# An antibody Fv against the helices of FliS

Target, the flagellar secretion chaperone FliS from Psychromonas: MRRSLQQYKNSSMNNIEQADPHTLVSLIMQHIQGNLAGAKGAIERKEIENRNTMLTRVIGLIGELQNSLDMEKGGEISTNLYDLYAYMIRRVNQATRHNDAEPLTEVLKLITEIKSGWDGIPLDIRQQYNR

Starting Fv: VH: EVQLQQSGPELVKPGASVKISCKASGYTFRDHVMNWVKQSPEKSLEWIGEMDPFTGIATYNQNFKAKATLTVDQSSSTAYMQLKSLTSEDSAVYYCARPMSYFYNIINLGFDVWGTGTTVTVSS VL: DIQMTQSPASLSASVGATVTITCRTSENINGYLAWYQQRQGKSPQLLVYAASNLADGVPSRFSGSGSGTQYSLKINSLQSEDVARYYCQHTANTPWTFGGGTQLEIK

Computed backbone of the complex, before any changes:
Amino acid sequence: MRRSLQQYKNSSMNNIEQADPHTLVSLIMQHIQGNLAGAKGAIERKEIENRNTMLTRVIGLIGELQNSLDMEKGGEISTNLYDLYAYMIRRVNQATRHNDAEPLTEVLKLITEIKSGWDGIPLDIRQQYNR
Amino acid sequence: EVQLQQSGPELVKPGASVKISCKASGYTFRDHVMNWVKQSPEKSLEWIGEMDPFTGIATYNQNFKAKATLTVDQSSSTAYMQLKSLTSEDSAVYYCARPMSYFYNIINLGFDVWGTGTTVTVSS
Amino acid sequence: DIQMTQSPASLSASVGATVTITCRTSENINGYLAWYQQRQGKSPQLLVYAASNLADGVPSRFSGSGSGTQYSLKINSLQSEDVARYYCQHTANTPWTFGGGTQLEIK
Repeated sequence: MRRSLQQYKNSSMNNIEQADPHTLVSLIMQHIQGNLAGAKGAIERKEIENRNTMLTRVIGLIGELQNSLDMEKGGEISTNLYDLYAYMIRRVNQATRHNDAEPLTEVLKLITEIKSGWDGIPLDIRQQYNR
Repeated sequence: EVQLQQSGPELVKPGASVKISCKASGYTFRDHVMNWVKQSPEKSLEWIGEMDPFTGIATYNQNFKAKATLTVDQSSSTAYMQLKSLTSEDSAVYYCARPMSYFYNIINLGFDVWGTGTTVTVSS
Repeated sequence: DIQMTQSPASLSASVGATVTITCRTSENINGYLAWYQQRQGKSPQLLVYAASNLADGVPSRFSGSGSGTQYSLKINSLQSEDVARYYCQHTANTPWTFGGGTQLEIK
């Protein structure tokens, strides 16, 4: 019930600032998925400004995921995810430069797989690490 | 300062190949795609293609797919363009060029740094 | 491919004059347009990006404008060092295409 008292008029995103770290990461991944899907449509319709806006958001959000990795304590898993996020950023950039939806389809698959694994962490484990 | 230093002029016979180099300095080589541009004797400019030094992936203008091969040597911060099966139509000045933004600023705003140019003359 | 139609092909004007070079595109490029100056025997240099932003070190007598499919480069108070060939280029997506160029001379 954190800060919900100040948000009584606002839309469905009112509680994002209050979410636990696991939920925040899941929401970032959801936003990546939505902007990738929107950008594929913008590419097909040749909507240059919408494409650029949505894909700039995607790169920023992937960068947030990349910056959230604990490289000291995460070992090889954190290093592999860091490199995968870097690859995804390059592919999003290629889609933008070439107005090409195929790299976005690949990135959407990758982020969806990552999110599936992230969301599958049991709640009791999440609360143990949040404490 | 950011610089793109190209190899010197080439005088070659029809049917031969040339390889042009573009040595980058003053910036992180992998952060910018390297572009190549042809300037004909009539002064028209035509984009040849790009090479992403991070991925090693090249993308070509359809008109140059059979003519040009783009490569990089990451360790020396050098981009290369090979032109094959040369004809008189390939006589031109060739430039490498760096886009203004690349990594976290994905919107291309133009080429802010151009190479010194390499004149290729194909003798008849 | 986005086609670029640049005019005029050549232009002659006196020192101190104001000149305008235009660039028309075959489709809306949403202001993603650059202008280059190429002096005789030199590489092109970026003058303007995103239609209206001056590159670093470019004198304020240069200005870019336009939107949609029509763009212009204006040179106020023309100087003798402005003798060059000028090109527009769209930056929306590959292939990056250039206008045919404008040769500027001093009368």

The site was mostly helical, running from Ile48 to Ile59 and from Ala86 to the loop residue Asn99. Binder residues are prefixed H: (heavy) or L: (light) and numbered sequentially along each chain; unprefixed residues belong to the target. All structures and effects were computed, and none was measured. Each step was compared with the parent, the best design up to that point.

## The CDR-H3 tip and the light-chain edge

Step 1 made H:I57T, H:I106L, L:T94S and L:W96F, and predicted affinity slipped. H:Leu106 added Thr56 and Val92 to its packing partners, while the other mutated positions kept their contacts. CDR-H3 gained backbone hydrogen bonds, but H:Tyr104 lost its bond to Gln66 and H:Phe103 traded Arg90 for Thr56. These mixed changes did not explain the decline.

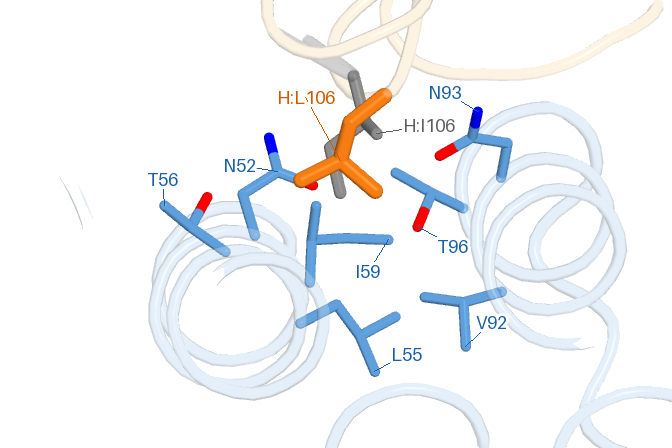
H:I106L near Leu55, Thr56, Ile59 and Val92, with the old side chain gray, the new one orange and target residues blue. Each close-up shows one of several predicted models, with close polar atoms joined by dashes; the description keeps to bonds found in a majority of the models.

Step 2 combined H:F54D, L:N30W, L:Y32H and L:N93D, which the model said likely diminished binding sharply. No reliable pose emerged. In the parent, H:Phe54 lay against Ala86 and Arg90, and L:Tyr32 hydrogen-bonded to Glu49 and Asn52. Shorter replacements may have weakened both ends of the interface.

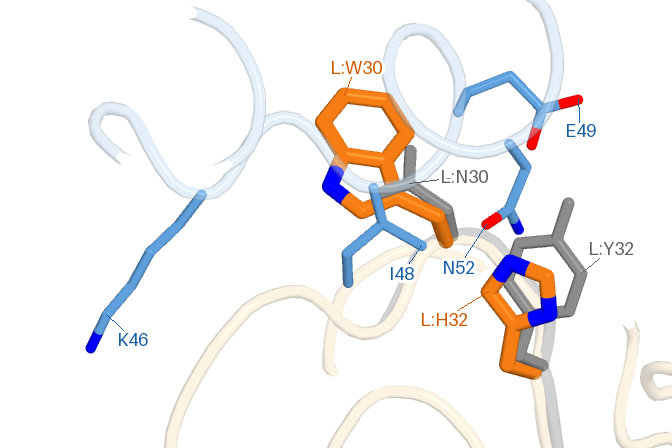
L:Y32H and L:N30W, overlaid on the parent pose, near Ile48, Glu49 and Asn52.

## CDR-H2 and the arginine-rich helix

With H:E50T and H:F54E included, step 3 was expected to underperform the parent badly. Its placement was uncertain. H:Glu50 had formed a salt bridge with Arg97 and a hydrogen bond with His98, and a short, neutral threonine could not replace that charge.

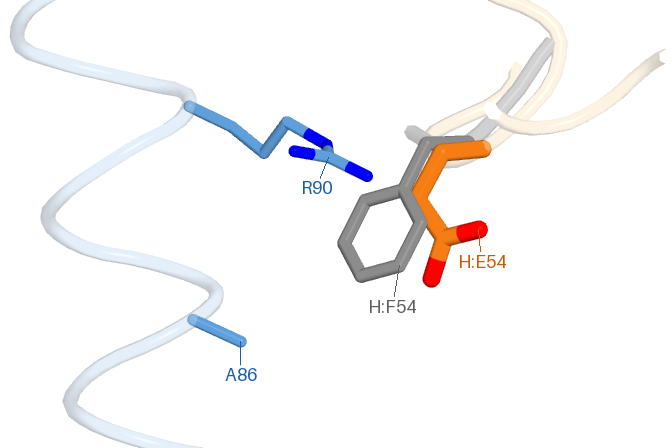
H:F54E, overlaid on the parent pose, beside Ala86 and Arg90.

Step 4 checked H:T59R and H:Y102F in silico, and they looked like a major downgrade. The model settled on no pose. H:Tyr102 had only grazed Asn93, whereas H:Thr59 had hydrogen-bonded to His98. A long cation may have fitted poorly against this already basic helix.

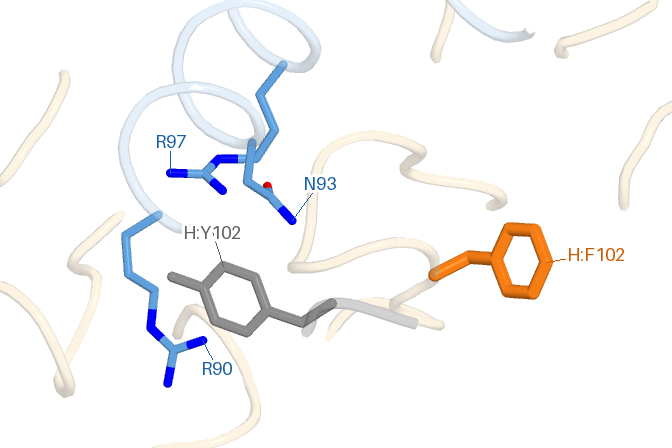
H:Y102F, overlaid on the parent pose, near Arg90, Asn93 and Arg97.

Where H:F54D and L:N30V were made, in step 5, predicted affinity fell steeply. The complex was again unresolved. L:Asn30 had been peripheral, so suspicion fell on H:54, where aspartate offered Arg90 a countercharge but little nonpolar surface.

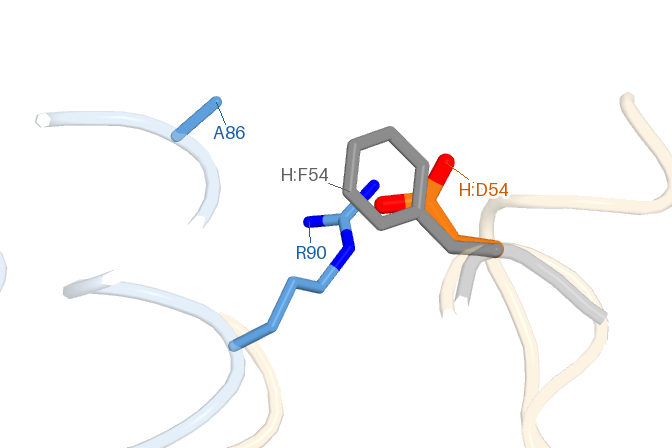
H:F54D, overlaid on the parent pose, beside Ala86 and Arg90.

## Across the Asn52 and Ile59 face

Step 6 introduced H:I107F, L:E27Q, L:Y32H and L:T94N, which by the model's account likely reduced binding. H:Phe107 still met Asn52, and L:Gln27 made no steady contact. L:His32 kept the Asn52 hydrogen bond but lost Ile48 and Glu49, while L:Asn94 moved its backbone bond from Arg97 to His98. New heavy-chain contacts apparently did not compensate.

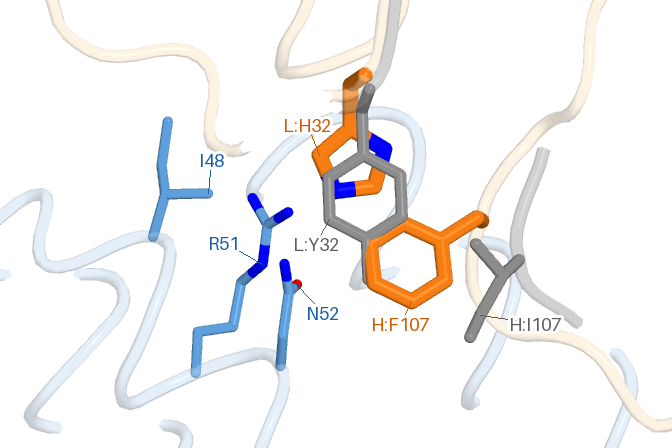
L:Y32H and H:I107F near Ile48, Arg51 and Asn52, with the parent overlaid on the new pose.

Carrying H:Y104F, H:I107M, L:Y32K and L:N93Q, step 7 was predicted to trail the parent by far. No dependable structure resulted. Phenylalanine lacked the hydroxyl that H:Tyr104 could offer Gln66, and lysine removed the L:32 ring from Ile48. Either might have mattered.

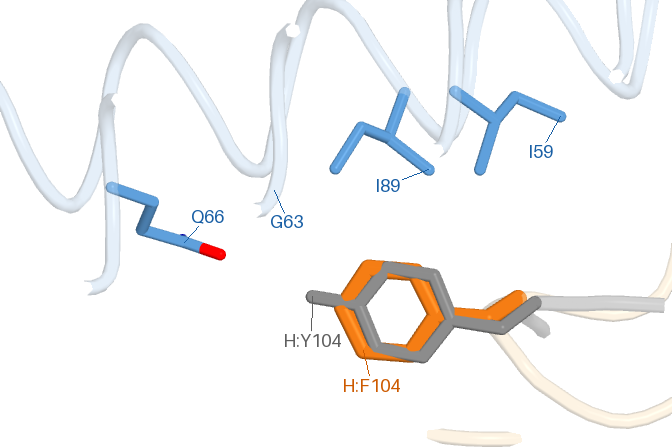
H:Y104F near Ile59, Gln66 and Ile89.

Step 8 tested H:V33S, H:E50G, H:F103M and H:I107V computationally, and binding looked much weaker. The variant could not be placed with confidence. H:Val33 and H:Glu50 had both pressed on Arg97, so shrinking them plausibly stripped it of packing and its salt bridge.

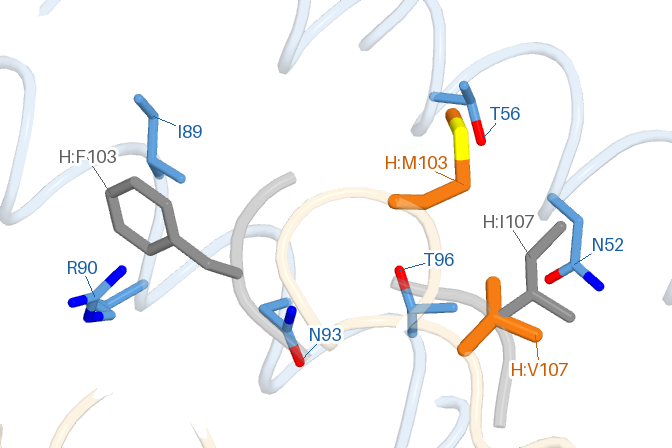
H:F103M and H:I107V, overlaid on the parent pose, near Asn52, Ile89 and Arg90.

With H:F54K, H:T59D, H:Y104M and L:A92T in step 9, modelled affinity dropped heavily. The pose was left in doubt. Lysine would have put a positive charge beside Arg90, and branched threonine might have crowded Ile48, where L:Ala92 had sat.

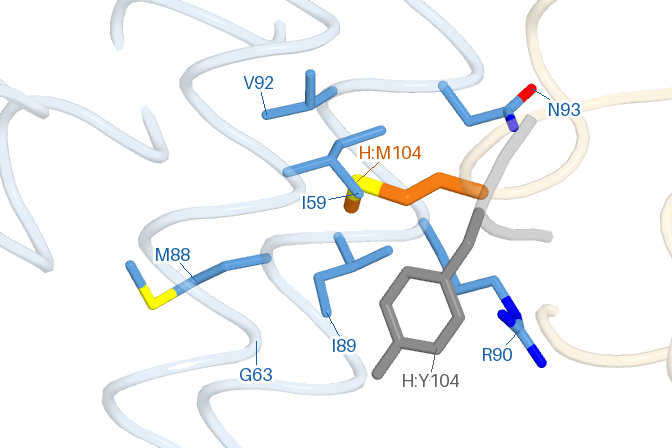
H:Y104M, overlaid on the parent pose, near Ile59, Ile89 and Val92.

Step 10 made H:F54L, H:I106T, L:N30I and L:T94E, which the model said likely impaired binding severely. There was no credible pose to inspect. Threonine would have offered less nonpolar surface where H:Ile106 had touched Leu55 and Ile59, and glutamate may have disturbed the L:94 hydrogen bonds to Arg97 and His98.

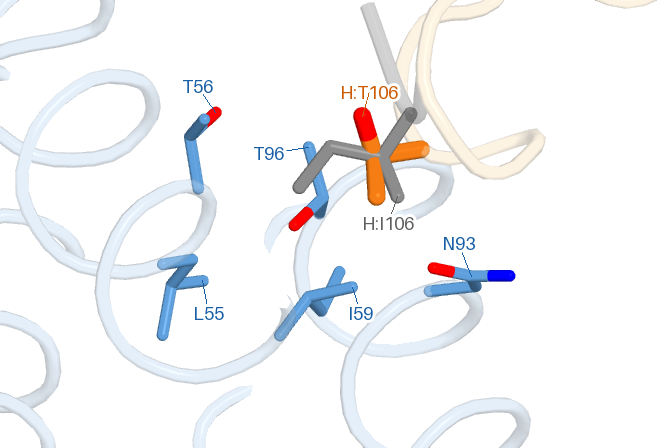
H:I106T near Leu55, Ile59, Asn93 and Thr96.

## From Arg90 to His98

With H:F54W and H:N108D included, step 11 was predicted to outbind the parent. H:Trp54 kept Arg90 but no longer packed against Ala86. H:Asp108 brushed Arg97, where the asparagine had made no steady contact. A broad ring and an added acid both suit arginines, though their contributions were not separated. This design became the parent.

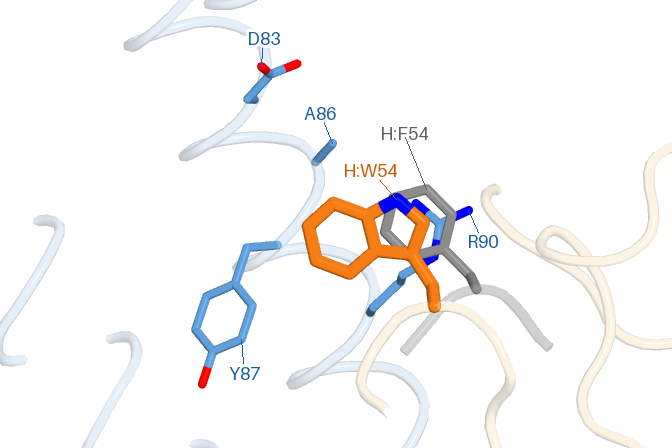
H:F54W near Ala86, Tyr87 and Arg90.

Step 12 checked H:W54L, H:I106Y, L:T94S and L:W96F in silico, and they looked like an upgrade. H:Leu54 reached Tyr87 as well as Arg90. H:Tyr106 gave up Leu55, Ile59 and Thr96 but gained a backbone hydrogen bond to Asn93. L:Ser94 kept both hydrogen bonds, L:Phe96 packed on Arg97 where tryptophan had only skimmed it, and H:Asp108 now formed a salt bridge with Arg97.

The tighter hold on Arg97 may have outweighed the losses, which included hydrogen bonds from H:Thr55 and H:Thr59. H:Leu54, L:Ser94 and L:Phe96 had all appeared in poorer variants, so their value seemed to depend on accompanying mutations. All four changes were carried into the new parent.

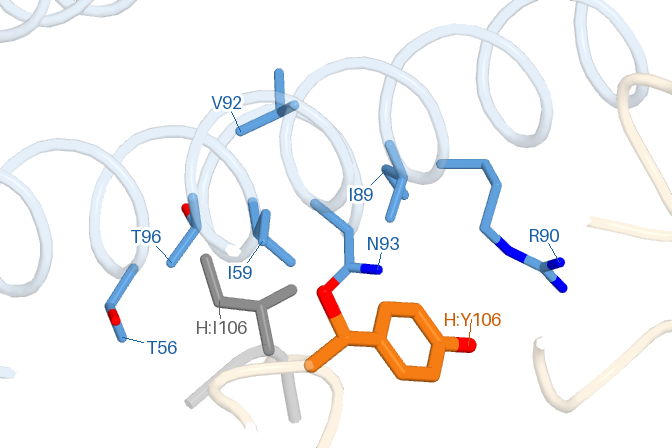
H:I106Y near Ile59, Ile89 and Asn93.

Where step 13 made H:I57E, H:Y106G, L:A92G and L:S94N, predicted affinity plunged. No trustworthy pose was found. H:Ile57 had packed on Arg91, and the other three positions had all formed backbone hydrogen bonds. Two glycines may have loosened the loops presenting those bonds.

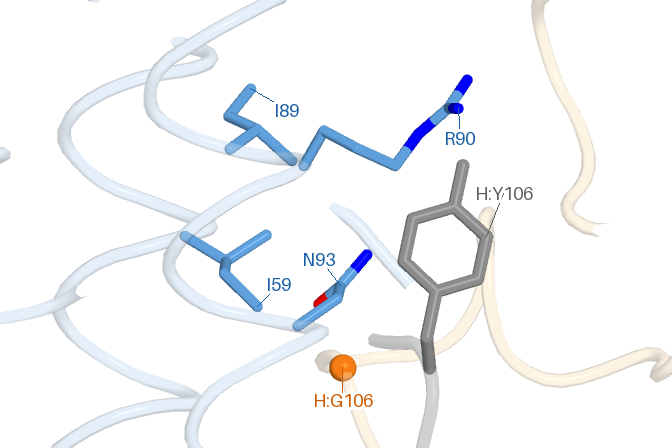
H:Y106G near Ile89, Arg90 and Asn93.

Step 14 introduced H:T59V and H:F103T, which the model said likely had little effect on binding. Valine packed on His98 as the similarly shaped threonine had, with no hydrogen bond left to lose. H:103 had no steady contact before or after. The parent was retained.

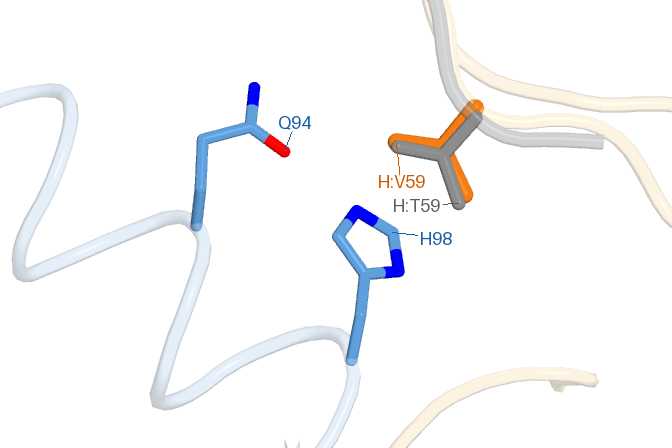
H:T59V beside Gln94 and His98.

With H:P99M, H:F111L, L:N30W and L:S94A included, step 15 was expected to fall far behind the parent. Its binding mode was uncertain. H:Pro99 and, more lightly, H:Phe111 had bordered Arg97, so replacing them may have reshaped its surroundings. Alanine also lacked a hydroxyl for His98.

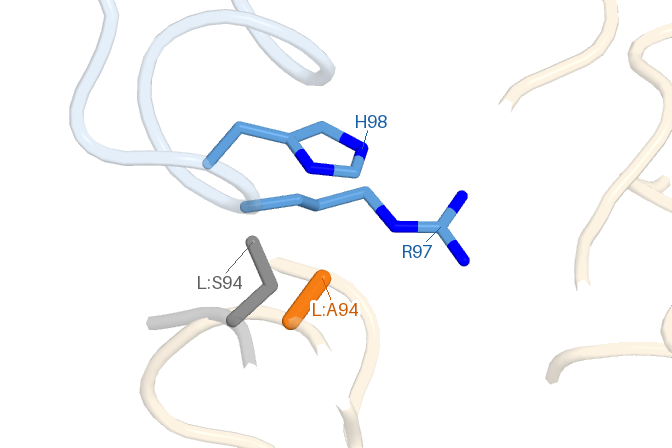
L:S94A beside Arg97 and His98.

Step 16 tested H:D108I, H:F111H, L:N30D and L:Y32N in silico, and they looked like a downgrade. H:Ile108 lost the Arg97 salt bridge, H:His111 lost touch with the target, and L:Asn32 only grazed Ile48 and Asn52. L:Asp30 gained Ile48 packing and a hydrogen bond to the Glu49 backbone, but sat near that residue's like charge. H:Tyr106 also lost its bond to Asn93.

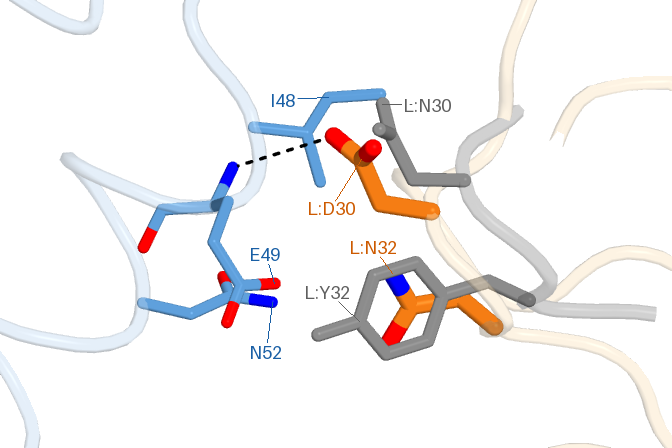
L:Y32N and L:N30D near Ile48, Glu49 and Asn52.

## The whole interface

The best design came from step 12 and differed from the start by H:F54L, H:I106Y, H:N108D, L:T94S and L:W96F. It was predicted to bind far better than the starting Fv, with moderate confidence in the modelled interface.

Final Fv: VH: EVQLQQSGPELVKPGASVKISCKASGYTFRDHVMNWVKQSPEKSLEWIGEMDPLTGIATYNQNFKAKATLTVDQSSSTAYMQLKSLTSEDSAVYYCARPMSYFYNYIDLGFDVWGTGTTVTVSS VL: DIQMTQSPASLSASVGATVTITCRTSENINGYLAWYQQRQGKSPQLLVYAASNLADGVPSRFSGSGSGTQYSLKINSLQSEDVARYYCQHTANSPFTFGGGTQLEIK

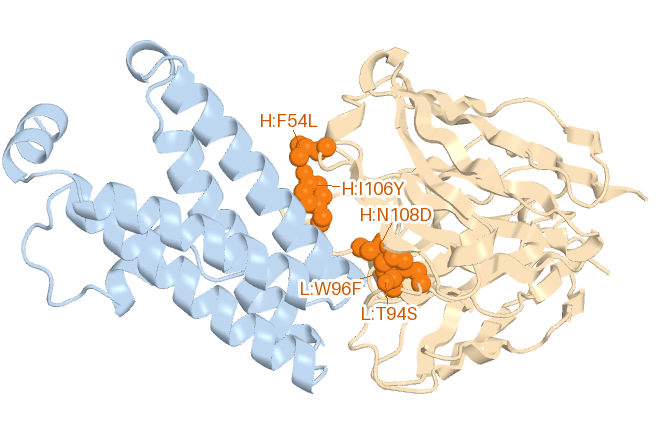
The final complex, with the target pale blue, the binder pale orange and side chains differing from the start as orange spheres.

Every step changed several residues, so preferences at single positions remained inferences. The predictions favored enclosing Arg97 with acids at H:50 and H:108 and packing from H:Pro99 and L:Phe96. Beside it, they favored a small hydroxyl residue at L:94, hydrogen-bonded to His98 and the Arg97 backbone. Arg90 was best served by a large nonpolar side chain at H:54, alongside a salt bridge from H:Asp52. Tyrosine suited H:106, against Asn93, and L:32, where it spanned Ile48, Glu49 and Asn52. H:59 tolerated valine, and H:103 tolerated threonine once it had left the interface.

The changes to avoid, judging by the poorer predictions, were charges at H:54 or H:59, removal of either acid near Arg97, replacement of L:Tyr32, larger or hydroxyl-free residues at L:94, and glycines in the contacting loops.